# Mutating a minibinder against a Telluria transcriptional repressor

The target, a transcriptional repressor from the Telluria group or possibly one domain of it: MNKALTTAHTASSATASAPRPEELIRATGARVTQPRIRVLGFLLGHDEPLTHHDILGRLPGAGFDAVTLYRVLEWLTEQGLAHRIAGGDGVWRFSANPGRDSHEHAHFQCTSCEAVTCVTDVPVPRKLKLPEGFTGDEIDLLIRGRCARCAAG

The starting minibinder: PPPHPPPSLLVQITVEPAEDENGEPVLEVRIDLYDRNDRGGPRPRASIEFRMSPEEFRRFLAQ

The site centres on a target strand running to R144. The binder's first strand lies alongside it, joined by backbone hydrogen bonds. Nearby are a nonpolar target patch including P125, L128 and F134, and a second surface around R84, A86 and W92. Residues discussed here belong to the binder up to position 63, and to the target above that.

All structures and binding outcomes come from modelled complexes, so they are predictions rather than measurements. Each mutant is compared with the baseline, the best design so far, and its mutations are kept only if it becomes the new baseline.

## P to N at position 7

With P to N at position 7, the binder is predicted to bind just as tightly. Both residues sit early in the first strand and only graze target G133 and T135, so the new amide finds no partner.

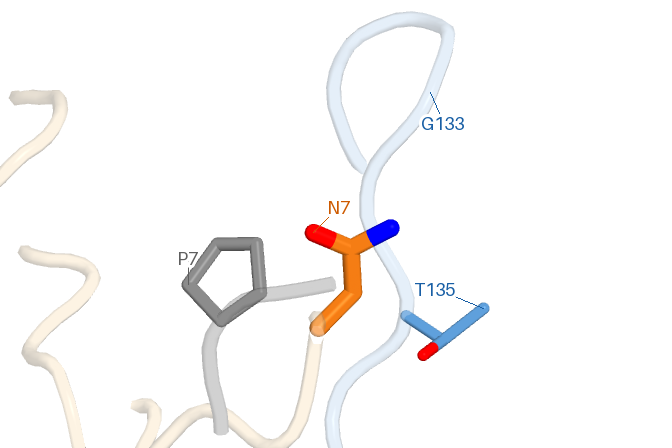
P to N at position 7 near target G133 and T135, with the old side chain gray, the new one orange and target residues blue. Throughout, dashed lines are the polar contacts of just the one model drawn; the text counts only contacts that most of the models share.

## Q to K at position 12, I to E at 13, E to D at 16

These mutations seem to hurt predicted binding severely, and no reliable bound arrangement emerges. In the baseline, Q12 hydrogen-bonds to the backbone of target A86, I13 rests against L141, and E16 forms a salt bridge with R144. A charge beside nonpolar L141 is a plausible culprit, but the three effects cannot be separated.

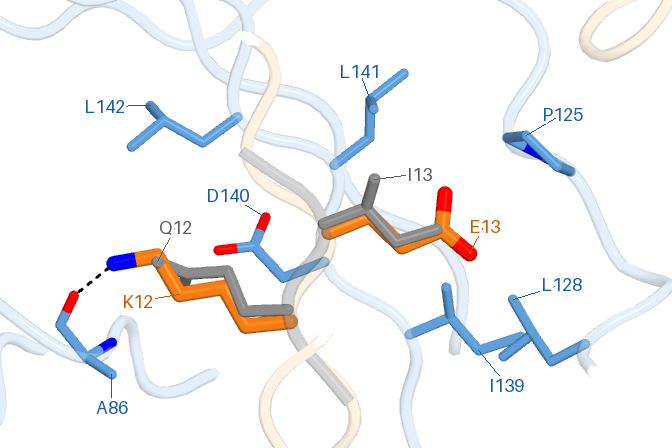
I to E at position 13 and Q to K at 12, with target A86, L128, D140, L141 and L142.

## L to K at position 33

Judged against the baseline, L to K at position 33 confers improved predicted binding. This second-strand residue keeps its contact with target F134 and adds a hydrogen bond to the G133 backbone, while binder I31 settles against P131 and F134. Lysine's hydrocarbon stem and polar tip may suit the edge of the patch in this arrangement. This mutant becomes the baseline.

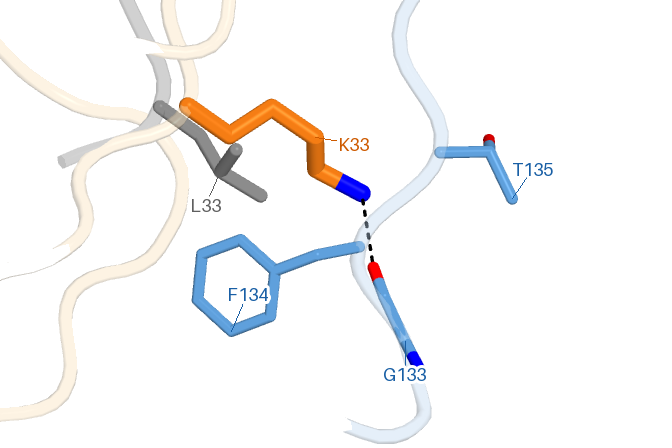
L to K at position 33, with target G133, F134 and T135.

## I to V at position 31, Y to F at 34, F to Y at 57

Predicted binding deteriorates after these mutations. The shorter V31 keeps target F134 but loses P131. F34 meets A86 and W92 as tyrosine does, and helix position 57 skims L141 with either ring. Binder V15 also loses I143. Thinner nonpolar contact may explain the decline, though no mutation is isolated.

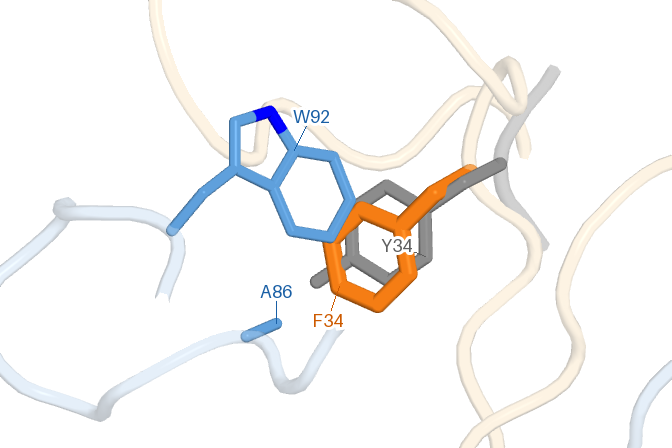
Y to F at position 34, with target A86 and W92.

## L to R at position 10

With L to R at position 10, the binder appears to bind just as tightly in the model. Leucine lies against target R84, W92 and E138. Arginine gives up R84 and W92 but forms salt bridges with E138 and D140, which plausibly offsets the loss.

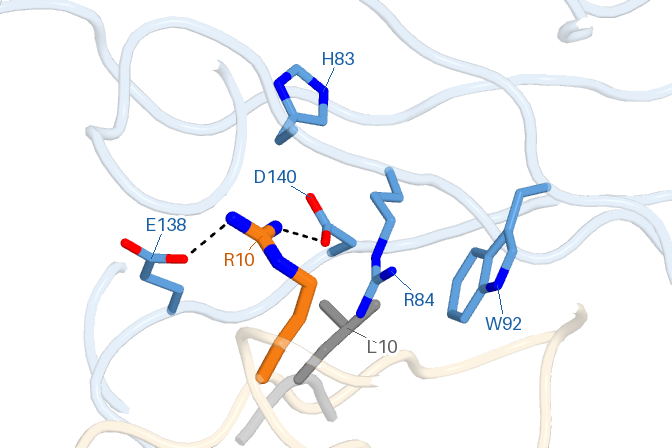
L to R at position 10, with target R84, W92, E138 and D140.

## L to F at position 9, I to K at 31, I to L at 48

This combination seems very harmful to predicted binding. F9, like leucine, only brushes the target strand. K31 loses isoleucine's close fit against target P131 and F134, third-strand L48 no longer holds F134, and binder K33 loses its bond to G133. Weakened coverage of the nonpolar patch is a likely cause, though the blame may be shared.

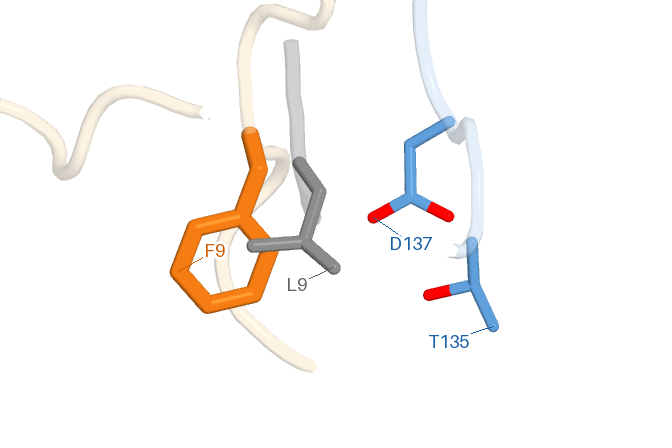
L to F at position 9, with target T135 and D137.

## Q to A at position 12, P to A at 42, L to I at 61

Relative to the baseline, these mutations confer diminished predicted binding. A12 cannot make glutamine's hydrogen bond to target A86 and loses L142. In the binder loop, A42 stays against G90, V91 and W92 and adds a backbone bond to G90, while I61 in the helix gains firmer contact with P125. Shortening Q12 is the most evident loss, but it is not tested alone.

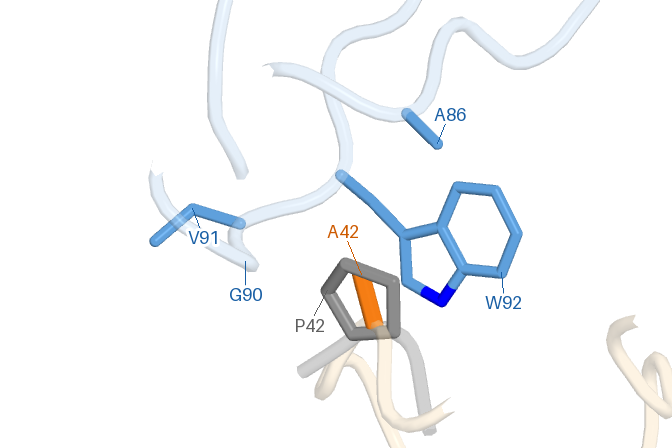
P to A at position 42, with target A86, G90, V91 and W92.

## Q to H at position 12

Binding is predicted to deteriorate after Q to H at position 12. Histidine still contacts target A86, D140 and L142, but hydrogen-bonds to D140 instead of the A86 backbone. This suggests that the particular bond glutamine makes matters, and that another partner does not replace it.

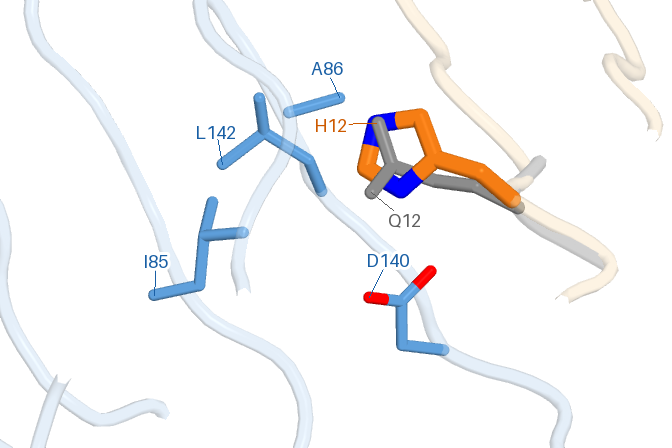
Q to H at position 12, with target A86, D140 and L142.

## L to M at position 9, N to R at 37, P to A at 42

With these mutations, the binder is expected to bind about as tightly. M9 remains loosely placed along target T135 to E138, and loop residue R37 only grazes E74. A42 again bonds to the G90 backbone and stays against W92. Alanine thus looks tolerable here, which points toward positions 12 or 61 for the earlier decline involving A42.

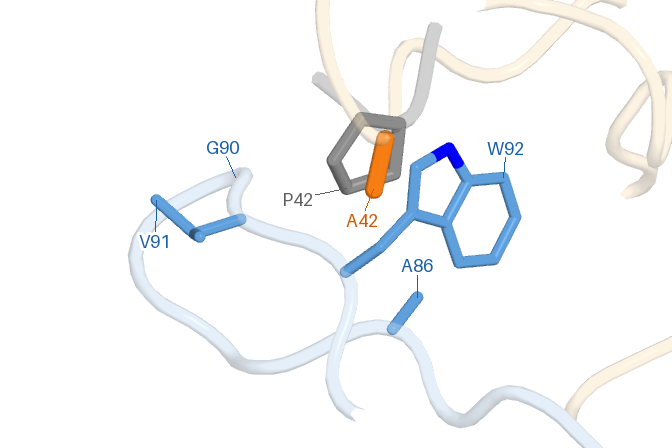
P to A at position 42, beside target A86, G90, V91 and W92.

## R to E at position 36, S to V at 47, Q to W at 63

These mutations seem to hurt predicted binding. E36 gains a backbone bond to target R84, but puts a negative charge in a loop near acidic E78 and E138. V47, like serine, hardly reaches F134. At the binder's end, W63 trades glutamine's hydrogen bond to the K129 backbone for contact with V122, P123 and P125. Either the charge reversal or that lost bond could be responsible.

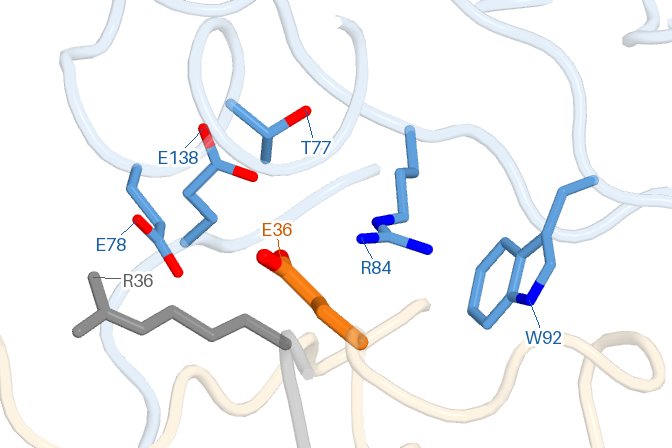
R to E at position 36, with target E78, R84 and E138.

## L to S at position 9

Compared with the baseline, L to S at position 9 confers improved predicted binding. Where leucine makes only glancing contact, serine pairs its backbone with target D137 and E138, and its hydroxyl bonds to the D137 backbone. A small polar residue may let the strands draw closer than L, F or M does. Binder Y34 and N37 also gain bonds to R84, although K33 loses its bond to G133. This mutant becomes the baseline, carrying K33 and S9.

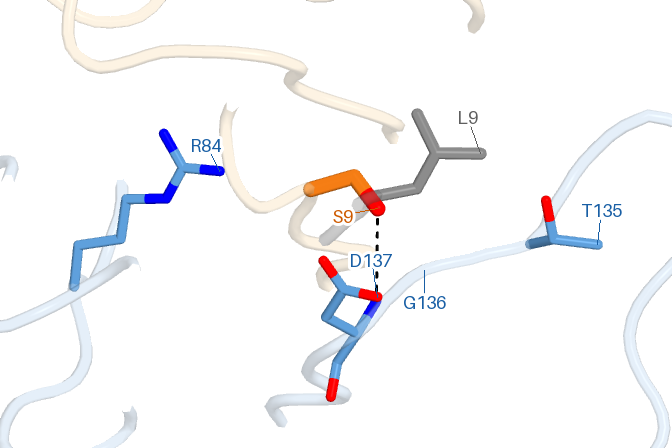
L to S at position 9, with target R84, T135, G136 and D137.

## V to K at position 11

Predicted binding deteriorates sharply after V to K at position 11. Valine nestles against target L130 and T135. Lysine keeps the backbone pairing with E138 and D140, but leaves L130 for F134 and a bond to the T135 backbone. Binder S9 also loses backbone bonds to D137. A long, charged side chain probably fits this nonpolar spot poorly and disturbs the neighbouring pairing.

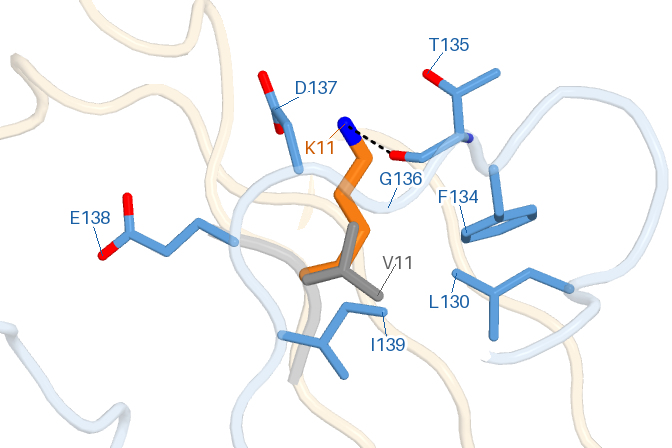
V to K at position 11, with target L130, F134, T135 and D137.

## L to F at position 61

With L to F at position 61, the binder is predicted to bind less tightly. This helix residue moves from target L141 to P125 and L128, while binder F60 loses L128 and V15 loses I143. The ring may compete with its neighbour for space. The earlier I61 mutant also loses the I143 contact, so shape seems to matter as well as hydrophobicity.

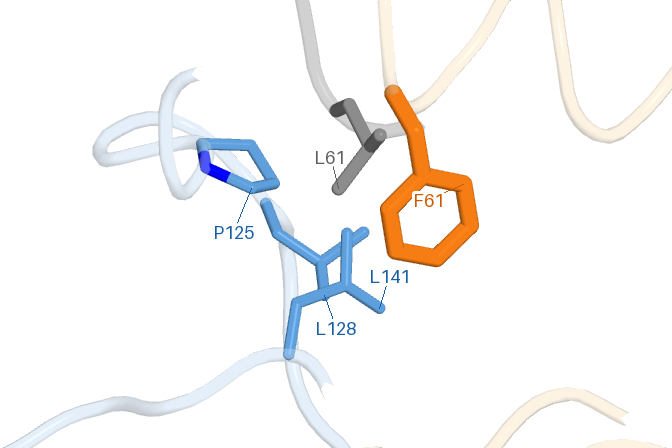
L to F at position 61, with target P125, L128 and L141.

## F to H at position 57

F to H at position 57 seems to hurt predicted binding. Phenylalanine reaches from the helix to target L141, whereas histidine keeps no stable contact, and binder V15 again loses I143. A more polar ring probably suits this nonpolar surface less well, consistent with the earlier mutant containing Y57.

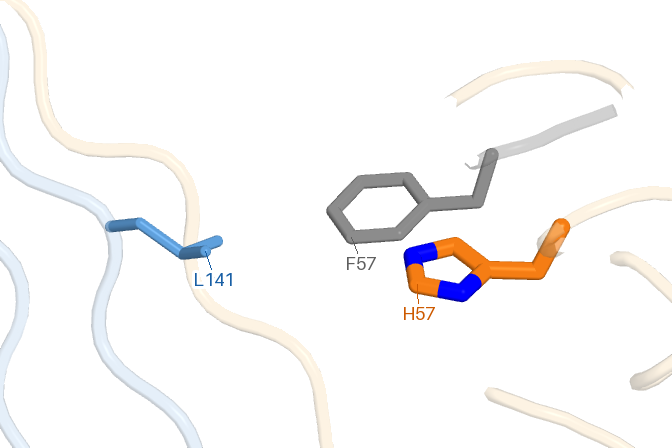
F to H at position 57, with target L141.

## Q to K at position 12, P to M at 42, Q to N at 63

Set against the baseline, these mutations confer diminished predicted binding. K12 bonds to the backbone of target G87 but gives up A86, D140 and L142. M42 retains only W92 from proline's broad footprint, while N63 gains contact with K129. Both losses fall around A86, suggesting that this surface is worth covering, though neither is isolated.

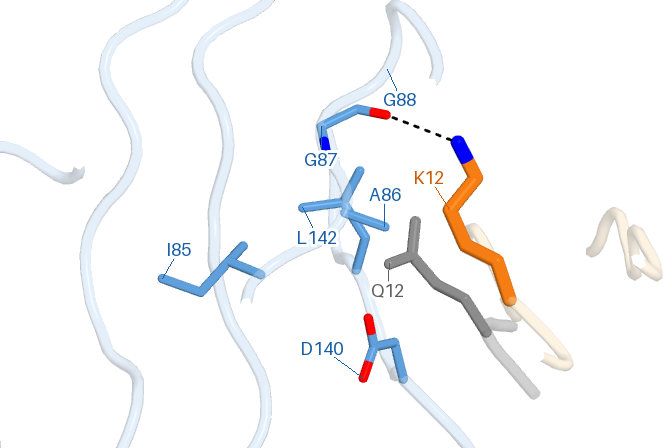
Q to K at position 12, with target A86, G87, D140 and L142.

## P to I at position 7, K to L at 33, A to V at 46

Predicted binding improves after these mutations, and the binder shifts on the target. I7 extends the strand pairing to target G133 and T135 and lies against F134. Unlike proline, isoleucine has a backbone NH to donate, but so does the neutral N7 tried earlier, so its strand preference, its nonpolar bulk or the accompanying mutations may matter too.

L33 now covers L130, P131 and F134, and third-strand V46 contacts F134 as alanine does. Restoring leucine may cost little because lysine's bond to G133 is already gone. No mutation can take sole credit, and all three pass into the new baseline.

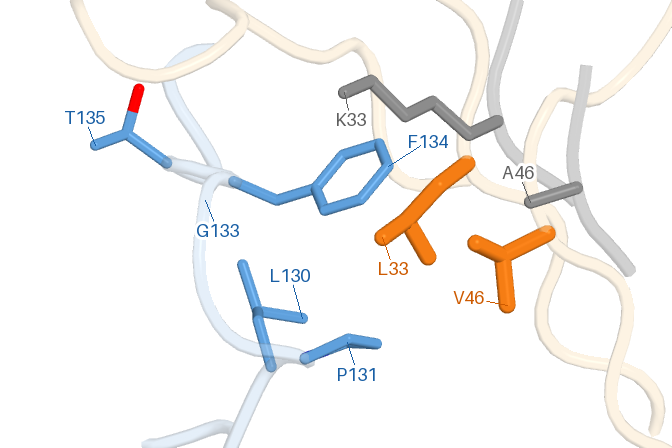
K to L at position 33 and A to V at 46, with target L130, P131, G133 and F134.

## L to Y at position 10, E to N at 16, P to K at 42

With these mutations, the binder is predicted to bind far less tightly. Y10 gains hydrogen bonds to target D140 and the R84 backbone but leaves W92, which K42 also scarcely reaches. N16 replaces the salt bridge to R144 with a hydrogen bond. Uncovering W92 and losing the charge pair may both contribute.

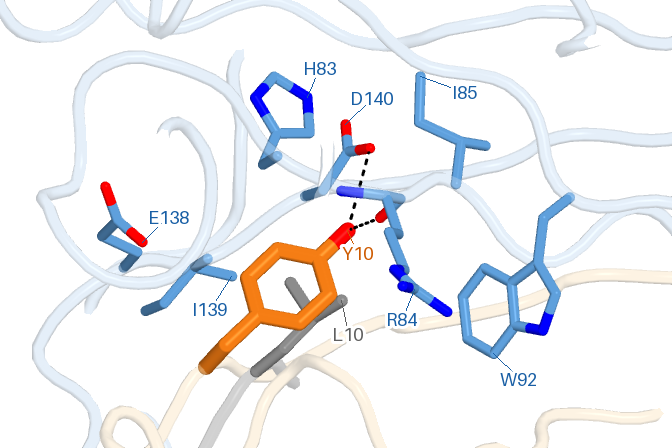
L to Y at position 10, with target H83, R84, W92, E138 and D140.

## The final design and what the target wants

The best design overall: PPPHPPISSLVQITVEPAEDENGEPVLEVRIDLYDRNDRGGPRPRVSIEFRMSPEEFRRFLAQ

It differs from the start by P to I at position 7, L to S at 9 and A to V at 46, with position 33 back to leucine. Its predicted binding is far better, and its interface is modelled with confidence.

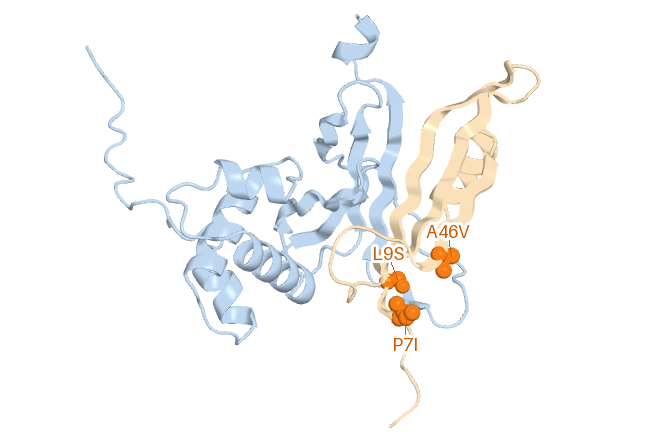
The final complex, with the target pale blue, the binder pale orange and side chains that differ from the start as orange spheres.

The predictions favor a continuous binder strand from position 7 to 15, paired with the target from G133 to R144. Small, polar S9 suits this pairing, and I7 extends it in the final combination. They also favor nonpolar side chains facing the target's nonpolar patch: V11 and I13 from the strand, F60 and L61 from the helix, and L33 and V46 around F134. Position 33 can take lysine in some settings.

On the other face, the predictions favor Q12 bonding to the backbone of target A86, with Y34 and a compact proline or alanine at 42 against W92. Position 10 accepts leucine or arginine. At the edges, the final model pairs binder E16 with R144, R36 with D137 and E138, and R39 with E74, though none of these is tested alone.

The clearest things to avoid, as predicted by single mutations, are lysine at 11, histidine at 12 or 57, and phenylalanine at 61. Combined mutants also argue, less directly, against charges at 13 or 31 and long side chains at 42.